# Fitting a helical minibinder to CsbD

The site on general stress protein CsbD mixes leucines, isoleucines and aromatic rings with charged and polar side chains. A binder must cover the greasy surface without burying a charge that has no partner. Here, two helices of an 82-residue minibinder face that problem.

Target: MSAGSARLTFTQKALRERWDDVKQQWSDQVSRDFEKNHLLPLDHQTSAAIRAMDKIAEVLHKIRQDCS

Starting binder: ARRRRRRRRRRRIRRLLENLLEKARRVEAWLKSVIRIIEKEIRDKSKSKKYKRKMRELLHVVKFFENFVEKIIKKVIKLKKL

In silico complex, binder last:
């Protein structure tokens, strides 16, 4: 896992933790709609970006092995 | 043979970078949307000081996240030019 994907993963976890804190003080239909319509799609796209970064790192690693 | 192998690897890497760029831009768009909504909540006079404080804490994390994704996008654009 590259340093870039690790930092993105850490930031994703920090956002989840901060949102959990907010939900303890704001838990109504508006809060649930905000999570569903905005935060969950963001989380899913972030995971896709992390996987894309990890795939690139994997390909570069294999190229280095094949060239040695 | 080696020239063909090098061109195939380059095309594969470029396609992977394009895929990452697409996903990173989608993350940035969602982050900007979230930032706008949180900023609207902070400006809302009907919301309590305690609520606005929590929203500012969330905003700080989301803005840091957006700034980092922006850096990833710039880096990927530079790598594609190789």
């Amino acid at each position: 896992m590259s340093a870039g994907s690790a930092r993105l993963t850490f930031t994703q976890k920090a956002l989840r933790e901060r949102w959990d804190d907010v939900k303890q003080q704001w838990s109504d239909q508006v809060s649930r709609d905000f999570e569903k319509n905005h935060l969950l799609p963001l989380d899913h796209q972030t995971s896709a970006a992390i996987r894309a970064m990890d795939k690139i790192a994997e390909v570069l690693h294999k190229i280095r092995q094949d060239c040695s | 043979a080696r020239r063909r192998r090098r061109r195939r690897r380059r095309r594969r890497i470029r396609r992977l970078l394009e895929n990452l760029l697409e996903k990173a831009r989608r993350v940035e768009a969602w982050l900007k949307s979230v930032i706008r909504i949180i900023e609207k909540e902070i400006r809302d006079k009907s919301k309590s000081k305690k609520y606005k404080r929590k929203m500012r804490e969330l905003l700080h994390v989301v803005k840091f996240f957006e700034n980092f994704v922006e850096k990833i996008i710039k880096k990927v654009i530079k790598l594609k030019k190789l």

All structures and binding outcomes here are computed, and none is measured. Each variant is made from, and compared with, the best design so far, called the current lead. Mutations are always in the binder, and the residues they touch are the target's.

## Variant 1

Q: Binder R9 rests on target I63, and V69 grazes L8. In which direction does R9I+V69Y move binding?

A: Downward: predicted binding deteriorates. No reliable pose emerges. Tyrosine may crowd a spot sized for valine, but either mutation could be responsible.

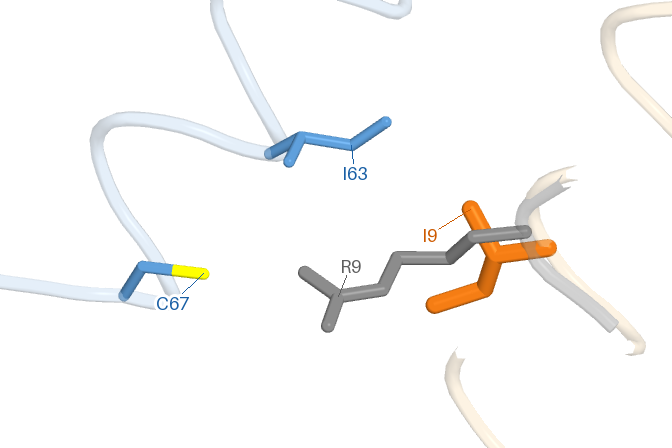
R9I overlaid on the earlier pose near target I63 and C67, with the old side chain gray, the new one orange and target residues blue. These views use one predicted model apiece and draw its polar contacts as dashes; a bond that most other predictions lack is treated as absent in the text.

## Variant 2

Q: Binder K50 only brushes target Q25. What is the expected outcome of K50V?

A: Likely improved, and this becomes the current lead. V50 makes no lasting contact, while binder R12 now reaches target V59. The contacts do not clearly explain the gain.

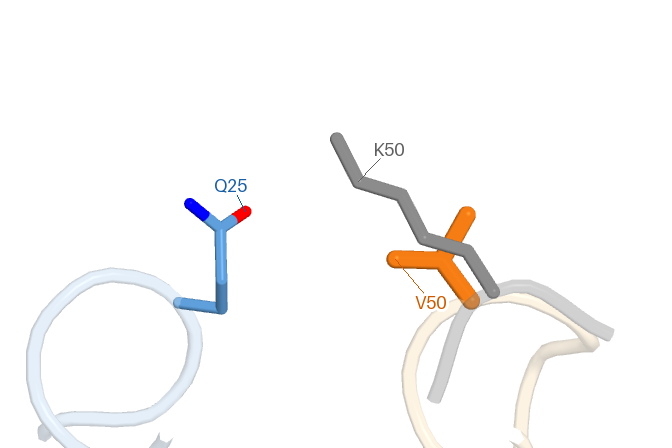
K50V beside target Q25.

## Variant 3

Q: Binder F64 skims target R7 and T11, while F65 covers L8, T11, L15 and T46. Does F64A+F65S give the target a stronger partner?

A: No, a weaker one is predicted, with no dependable pose. Removing both rings probably leaves nonpolar surface uncovered.

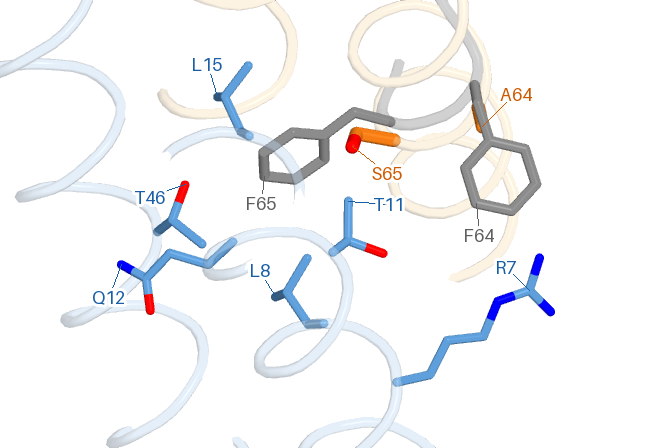
F64A+F65S near target R7, L8, T11 and L15.

## Variant 4

Q: Binder L31 lies against target L42, and F68 against R7 and L8. Would L31V+F68K make the binder better?

A: Probably not; it looks worse, and its placement is uncertain. Valine may fall short of L42, or lysine may be repelled by R7.

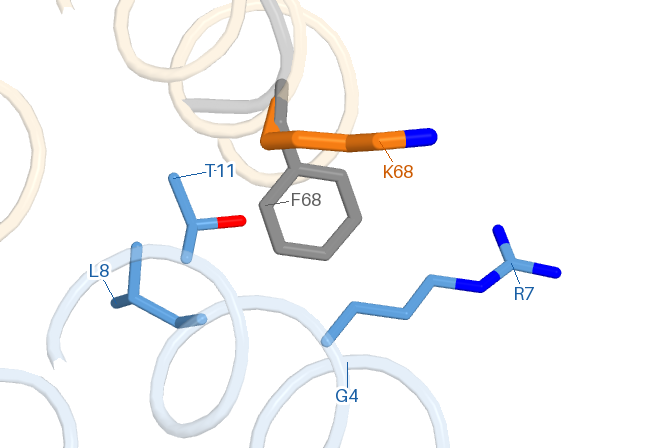
F68K near target R7, L8 and T11.

## Variant 5

Q: Binder V34 touches target F34, H38 and L39, and F68 touches R7 and L8. Which way does V34I+F68L shift binding?

A: Upward: modelled binding improves, and both mutations are kept. I34 meets H38 and L42, L68 retains the ring's partners, and binder I72 gains target L8. The aliphatic chains may fit more snugly, though neither is tested alone.

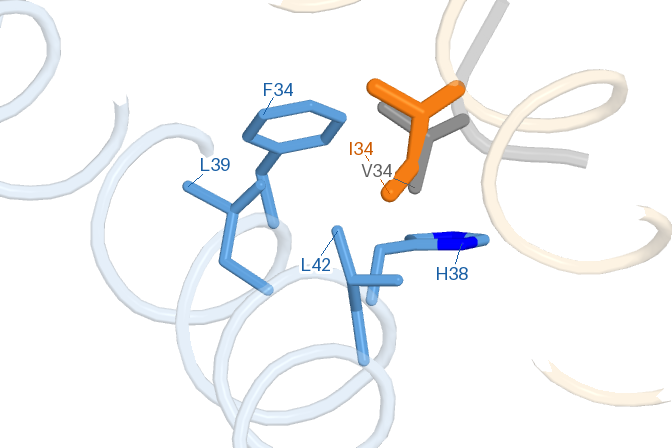
V34I among target F34, H38, L39 and L42.

## Variant 6

Q: Binder K23 lies across target A48 and A49. What is expected of K23H?

A: Binding is likely much impaired, and no convincing pose remains. Lysine's long, flexible stem may drape over the alanines with its charge in water, which a short, rigid ring cannot imitate.

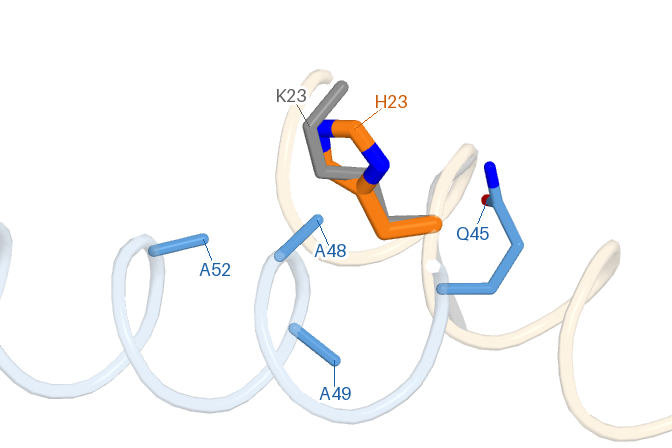
K23H near target A48, A49 and A52.

## Variant 7

Q: Binder K23 covers target A48 and A49, V27 meets Q45, and L68 meets R7 and L8. Does K23E+V27L+L68V yield a stronger partner?

A: No, a far weaker one is predicted, without a settled pose. Losing K23 may be enough, but the other mutations could contribute.

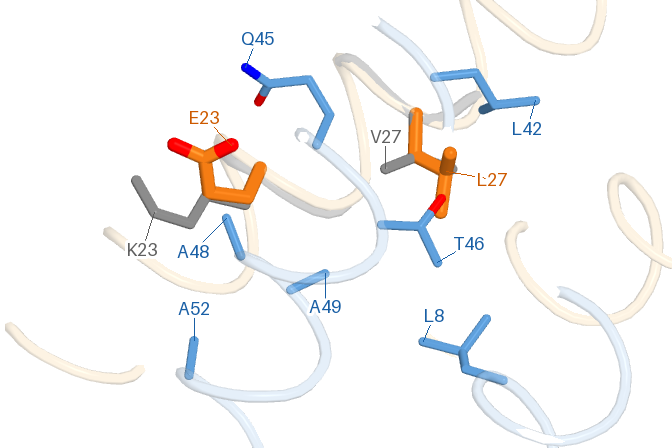
K23E+V27L overlaid on the earlier pose near target Q45, A48 and A49.

## Variant 8

Q: Besides K23 on the target's alanines, binder V50 grazes Q25, and I72 touches L8 and M53. Would K23M+V50N+I72V help?

A: Probably not; it looks far worse and cannot be placed reliably. Methionine is long and flexible but uncharged, so lysine's charge may matter too. The accompanying mutations leave that open.

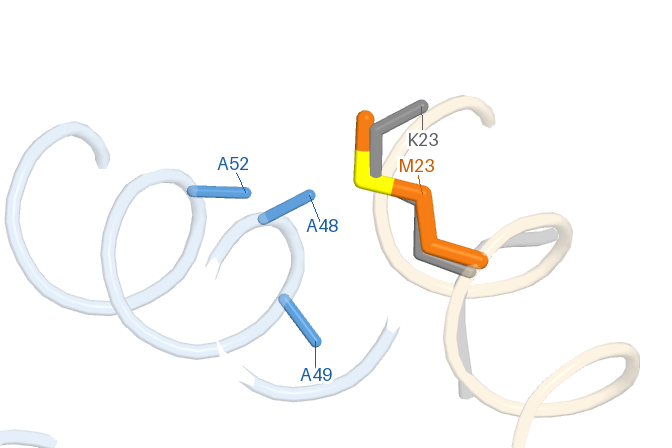
K23M near target A48, A49 and A52.

## Variant 9

Q: Binder E57 forms a salt bridge with target R18, and L58 nestles against R18, W19 and V22. Where does E57Q+L58R take binding?

A: Sharply downward in the prediction, with no trustworthy pose. The pair removes a negative charge and adds a positive one beside R18, probably causing repulsion.

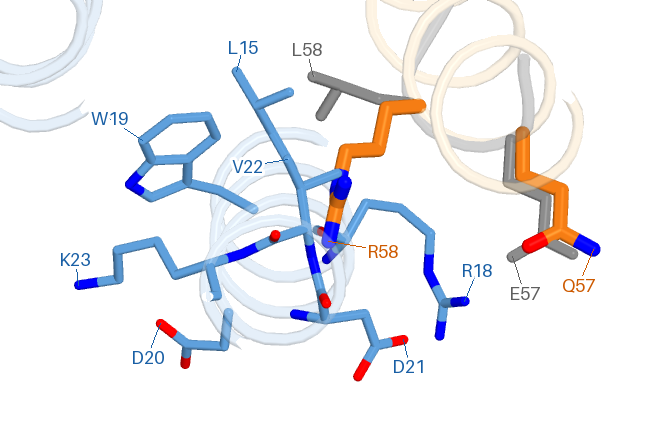
E57Q+L58R overlaid on the earlier pose near target R18, W19 and V22.

## Variant 10

Q: With binder K23 on target A48 and A49, and V50 at the edge of Q25, what is expected of K23V+V50S?

A: Likely severe impairment, with the pose unresolved. Valine lacks lysine's reach and charge, although giving up V50 may also cost something.

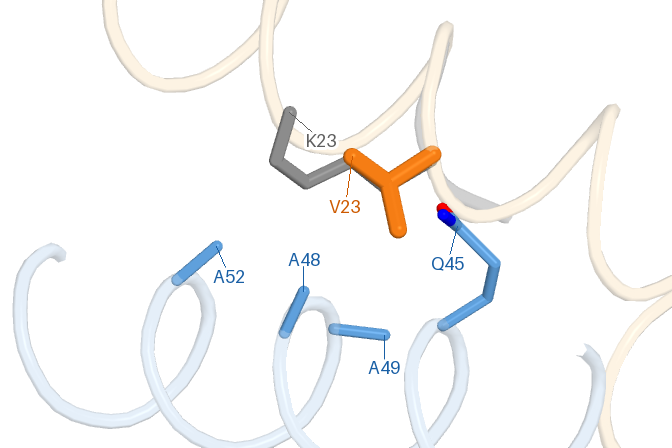
K23V near target Q45, A48 and A49.

## Variant 11

Q: Binder L58 sits against target R18, W19 and V22. Does L58K alone make a stronger partner?

A: No, a much weaker one is predicted, and no clear pose forms. Even with E57 intact, a positive charge appears unsuited to this greasy patch beside an arginine.

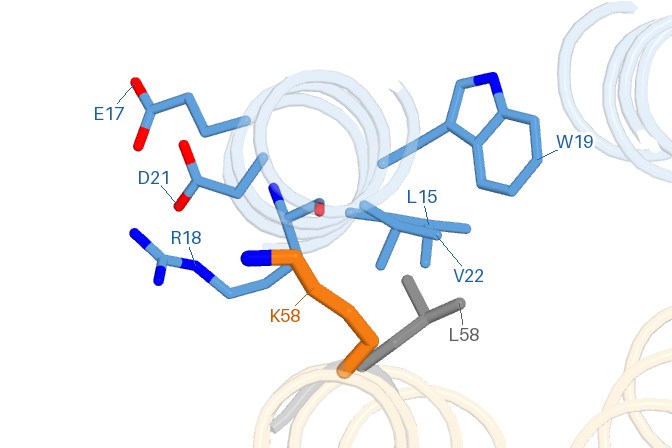
L58K overlaid on the earlier pose near target L15, R18, W19 and V22.

## Variant 12

Q: Binder L20 contacts target A49, A52, M53 and I56, K23 contacts A48 and A49, and Y51 contacts W26. Would L20M+K23A+Y51E be an improvement?

A: Probably not; it looks much worse, with no credible pose. Three packing residues change together, so blame cannot be assigned.

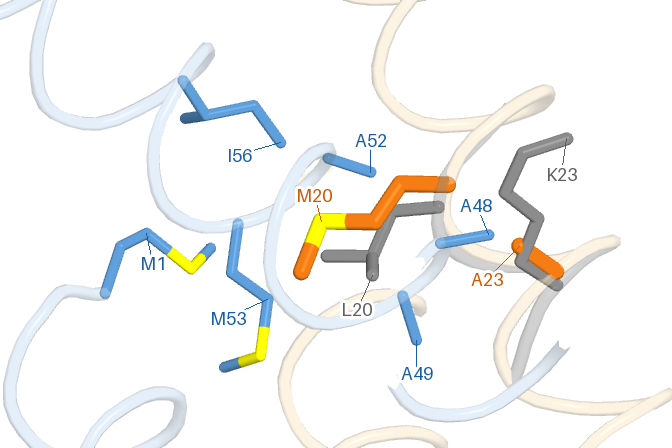
L20M+K23A near target A48, A49, A52, M53 and I56.

## Variant 13

Q: Binder L17 just reaches target I56, and W30 leans on H38, P41 and L42. In which direction does L17Q+W30E move binding?

A: Strongly upward in the prediction, giving a new lead. E30 hydrogen-bonds to H38 and still lies against H38 and L42, while Q17 only grazes I56. Binder L16, I34 and K54 pick up target K55, F34 and D21, respectively. A polar partner plausibly suits the histidine better, but Q17 may share the credit.

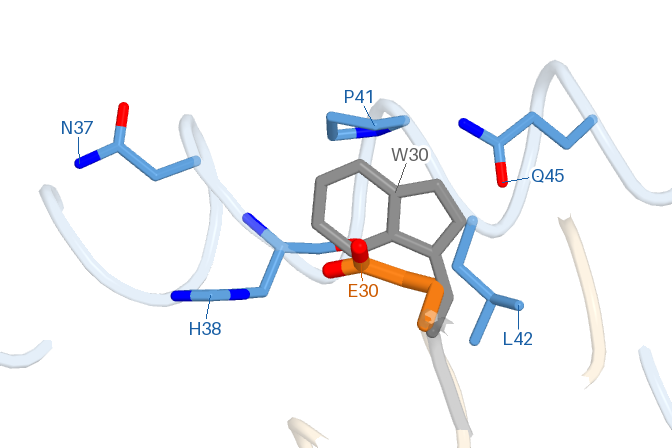
W30E near target H38, P41 and L42.

## Variant 14

Q: Binder K71 has no lasting target contact. What is the expected outcome of K71E?

A: Likely comparable to the current lead, which stays. E71 forms a salt bridge with target R7, but water may compete well enough to cancel the benefit.

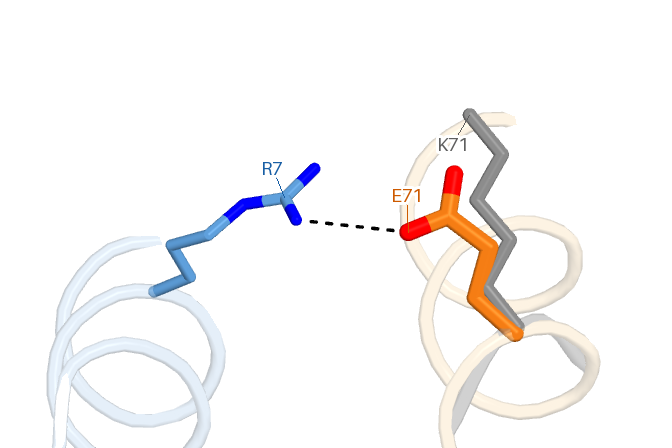
K71E beside target R7.

## Variant 15

Q: Binder I34 touches target F34, H38 and L42, E57 pairs with R18 near the like-charged D21, and V61 touches A14, L15 and R18. Does I34H+E57D+V61I give a stronger partner?

A: No, a far weaker one is predicted, lacking a reliable pose. Histidine may be too polar, aspartate too short or isoleucine too bulky.

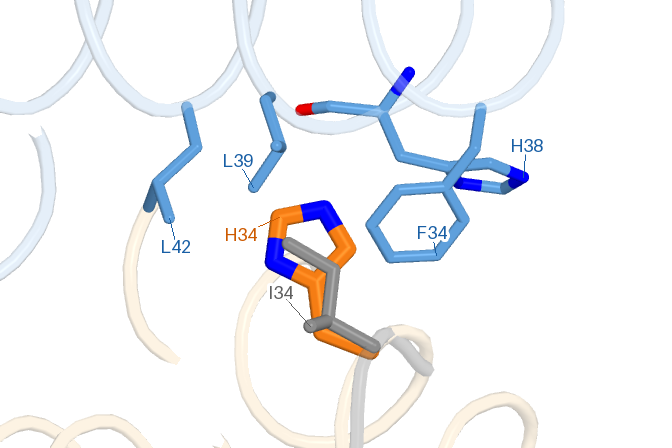
I34H among target F34, H38, L39 and L42.

## Variant 16

Q: Binder N19 skims target A52, and L58 now contacts L15, R18, W19 and V22. Would N19L+L58I make the binder better?

A: Probably not; it looks worse. L19 still only skims A52, and I58 keeps W19 and V22 but loses L15 and R18, while other contacts shuffle. Branching nearer the backbone may spoil the fit, though L58I is not isolated.

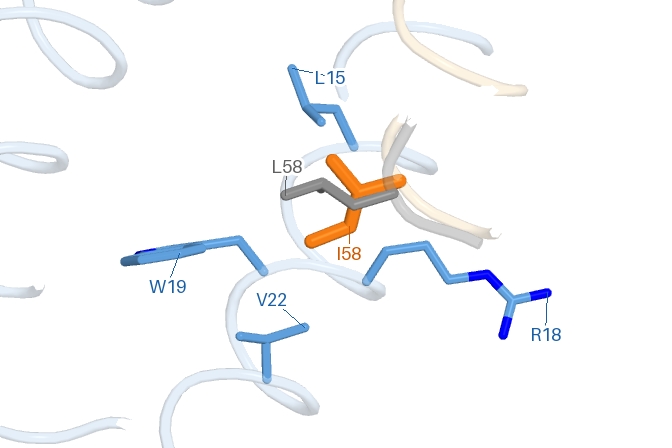
L58I near target L15, R18, W19 and V22.

## Variant 17

Q: Binder R9 rests on target I63, F65 touches L8, T11, L15, L42 and T46, and K71 has no steady partner. Which way does R9N+F65M+K71E shift binding?

A: Upward: computed binding improves, and all three are kept. N9 stays on I63, M65 meets T11, Q12, L15 and L42, and E71 pairs with R7. Binder I13 and I34 gain target V59 and L39, while K54 and E57 lose their salt bridges to D21 and R18. Since K71E alone changes little, flexible methionine or the smaller, neutral N9 may explain the gain.

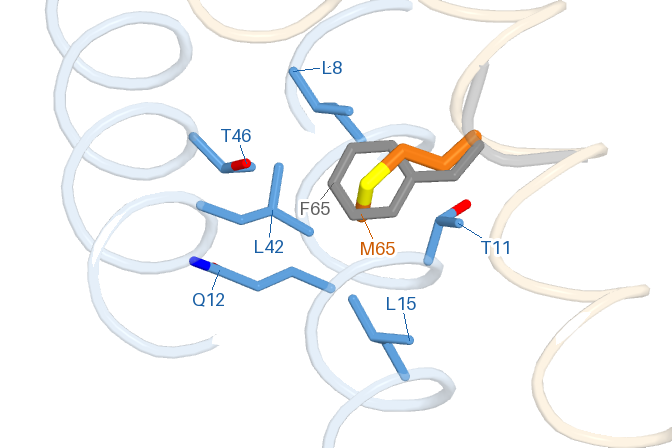
F65M near target T11, Q12, L15 and L42.

## What the target wants

The best design carries R9N+L17Q+W30E+V34I+K50V+F65M+F68L+K71E. It is predicted to bind far better than the start, with a confidently modelled interface.

Final binder: ARRRRRRRNRRRIRRLQENLLEKARRVEAELKSIIRIIEKEIRDKSKSKVYKRKMRELLHVVKFMENLVEEIIKKVIKLKKL

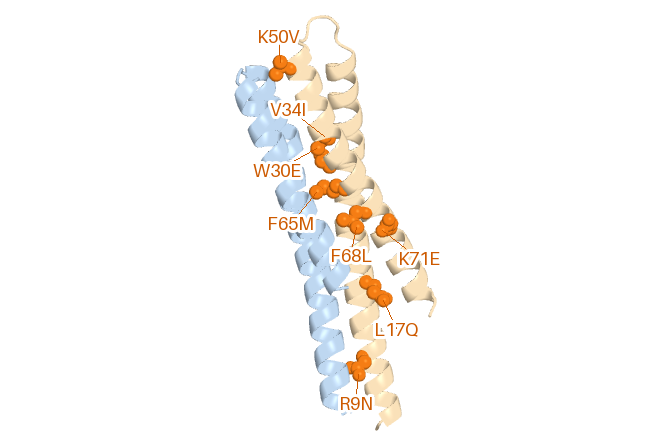
The final complex, with the target pale blue, the binder pale orange and mutated side chains as orange spheres.

The predictions favor a continuous nonpolar face. On the first helix, binder I13, L16 and L20 cover the target's stretch from A49 to I63, while L31, I34 and I37 cover F34 to L42. On the second, leucine is the preferred residue at 58, against target L15, W19 and V22. Binder V61, M65 and L68 extend that face toward target L8, and the smaller leucine and methionine can stand in for rings at 68 and 65.

Among polar residues, the predictions favor lysine at binder position 23, over target A48 and A49, and glutamate at 30, beside H38. Every variant lacking K23 fares far worse, though only histidine is tested alone, and E30 arrives together with Q17. Valine is favored over lysine at 50, for unclear reasons.

They argue against positive charge at 58 and against shrinking 64 and 65 together. A new salt bridge, such as binder E71 with target R7, need not by itself improve predicted binding.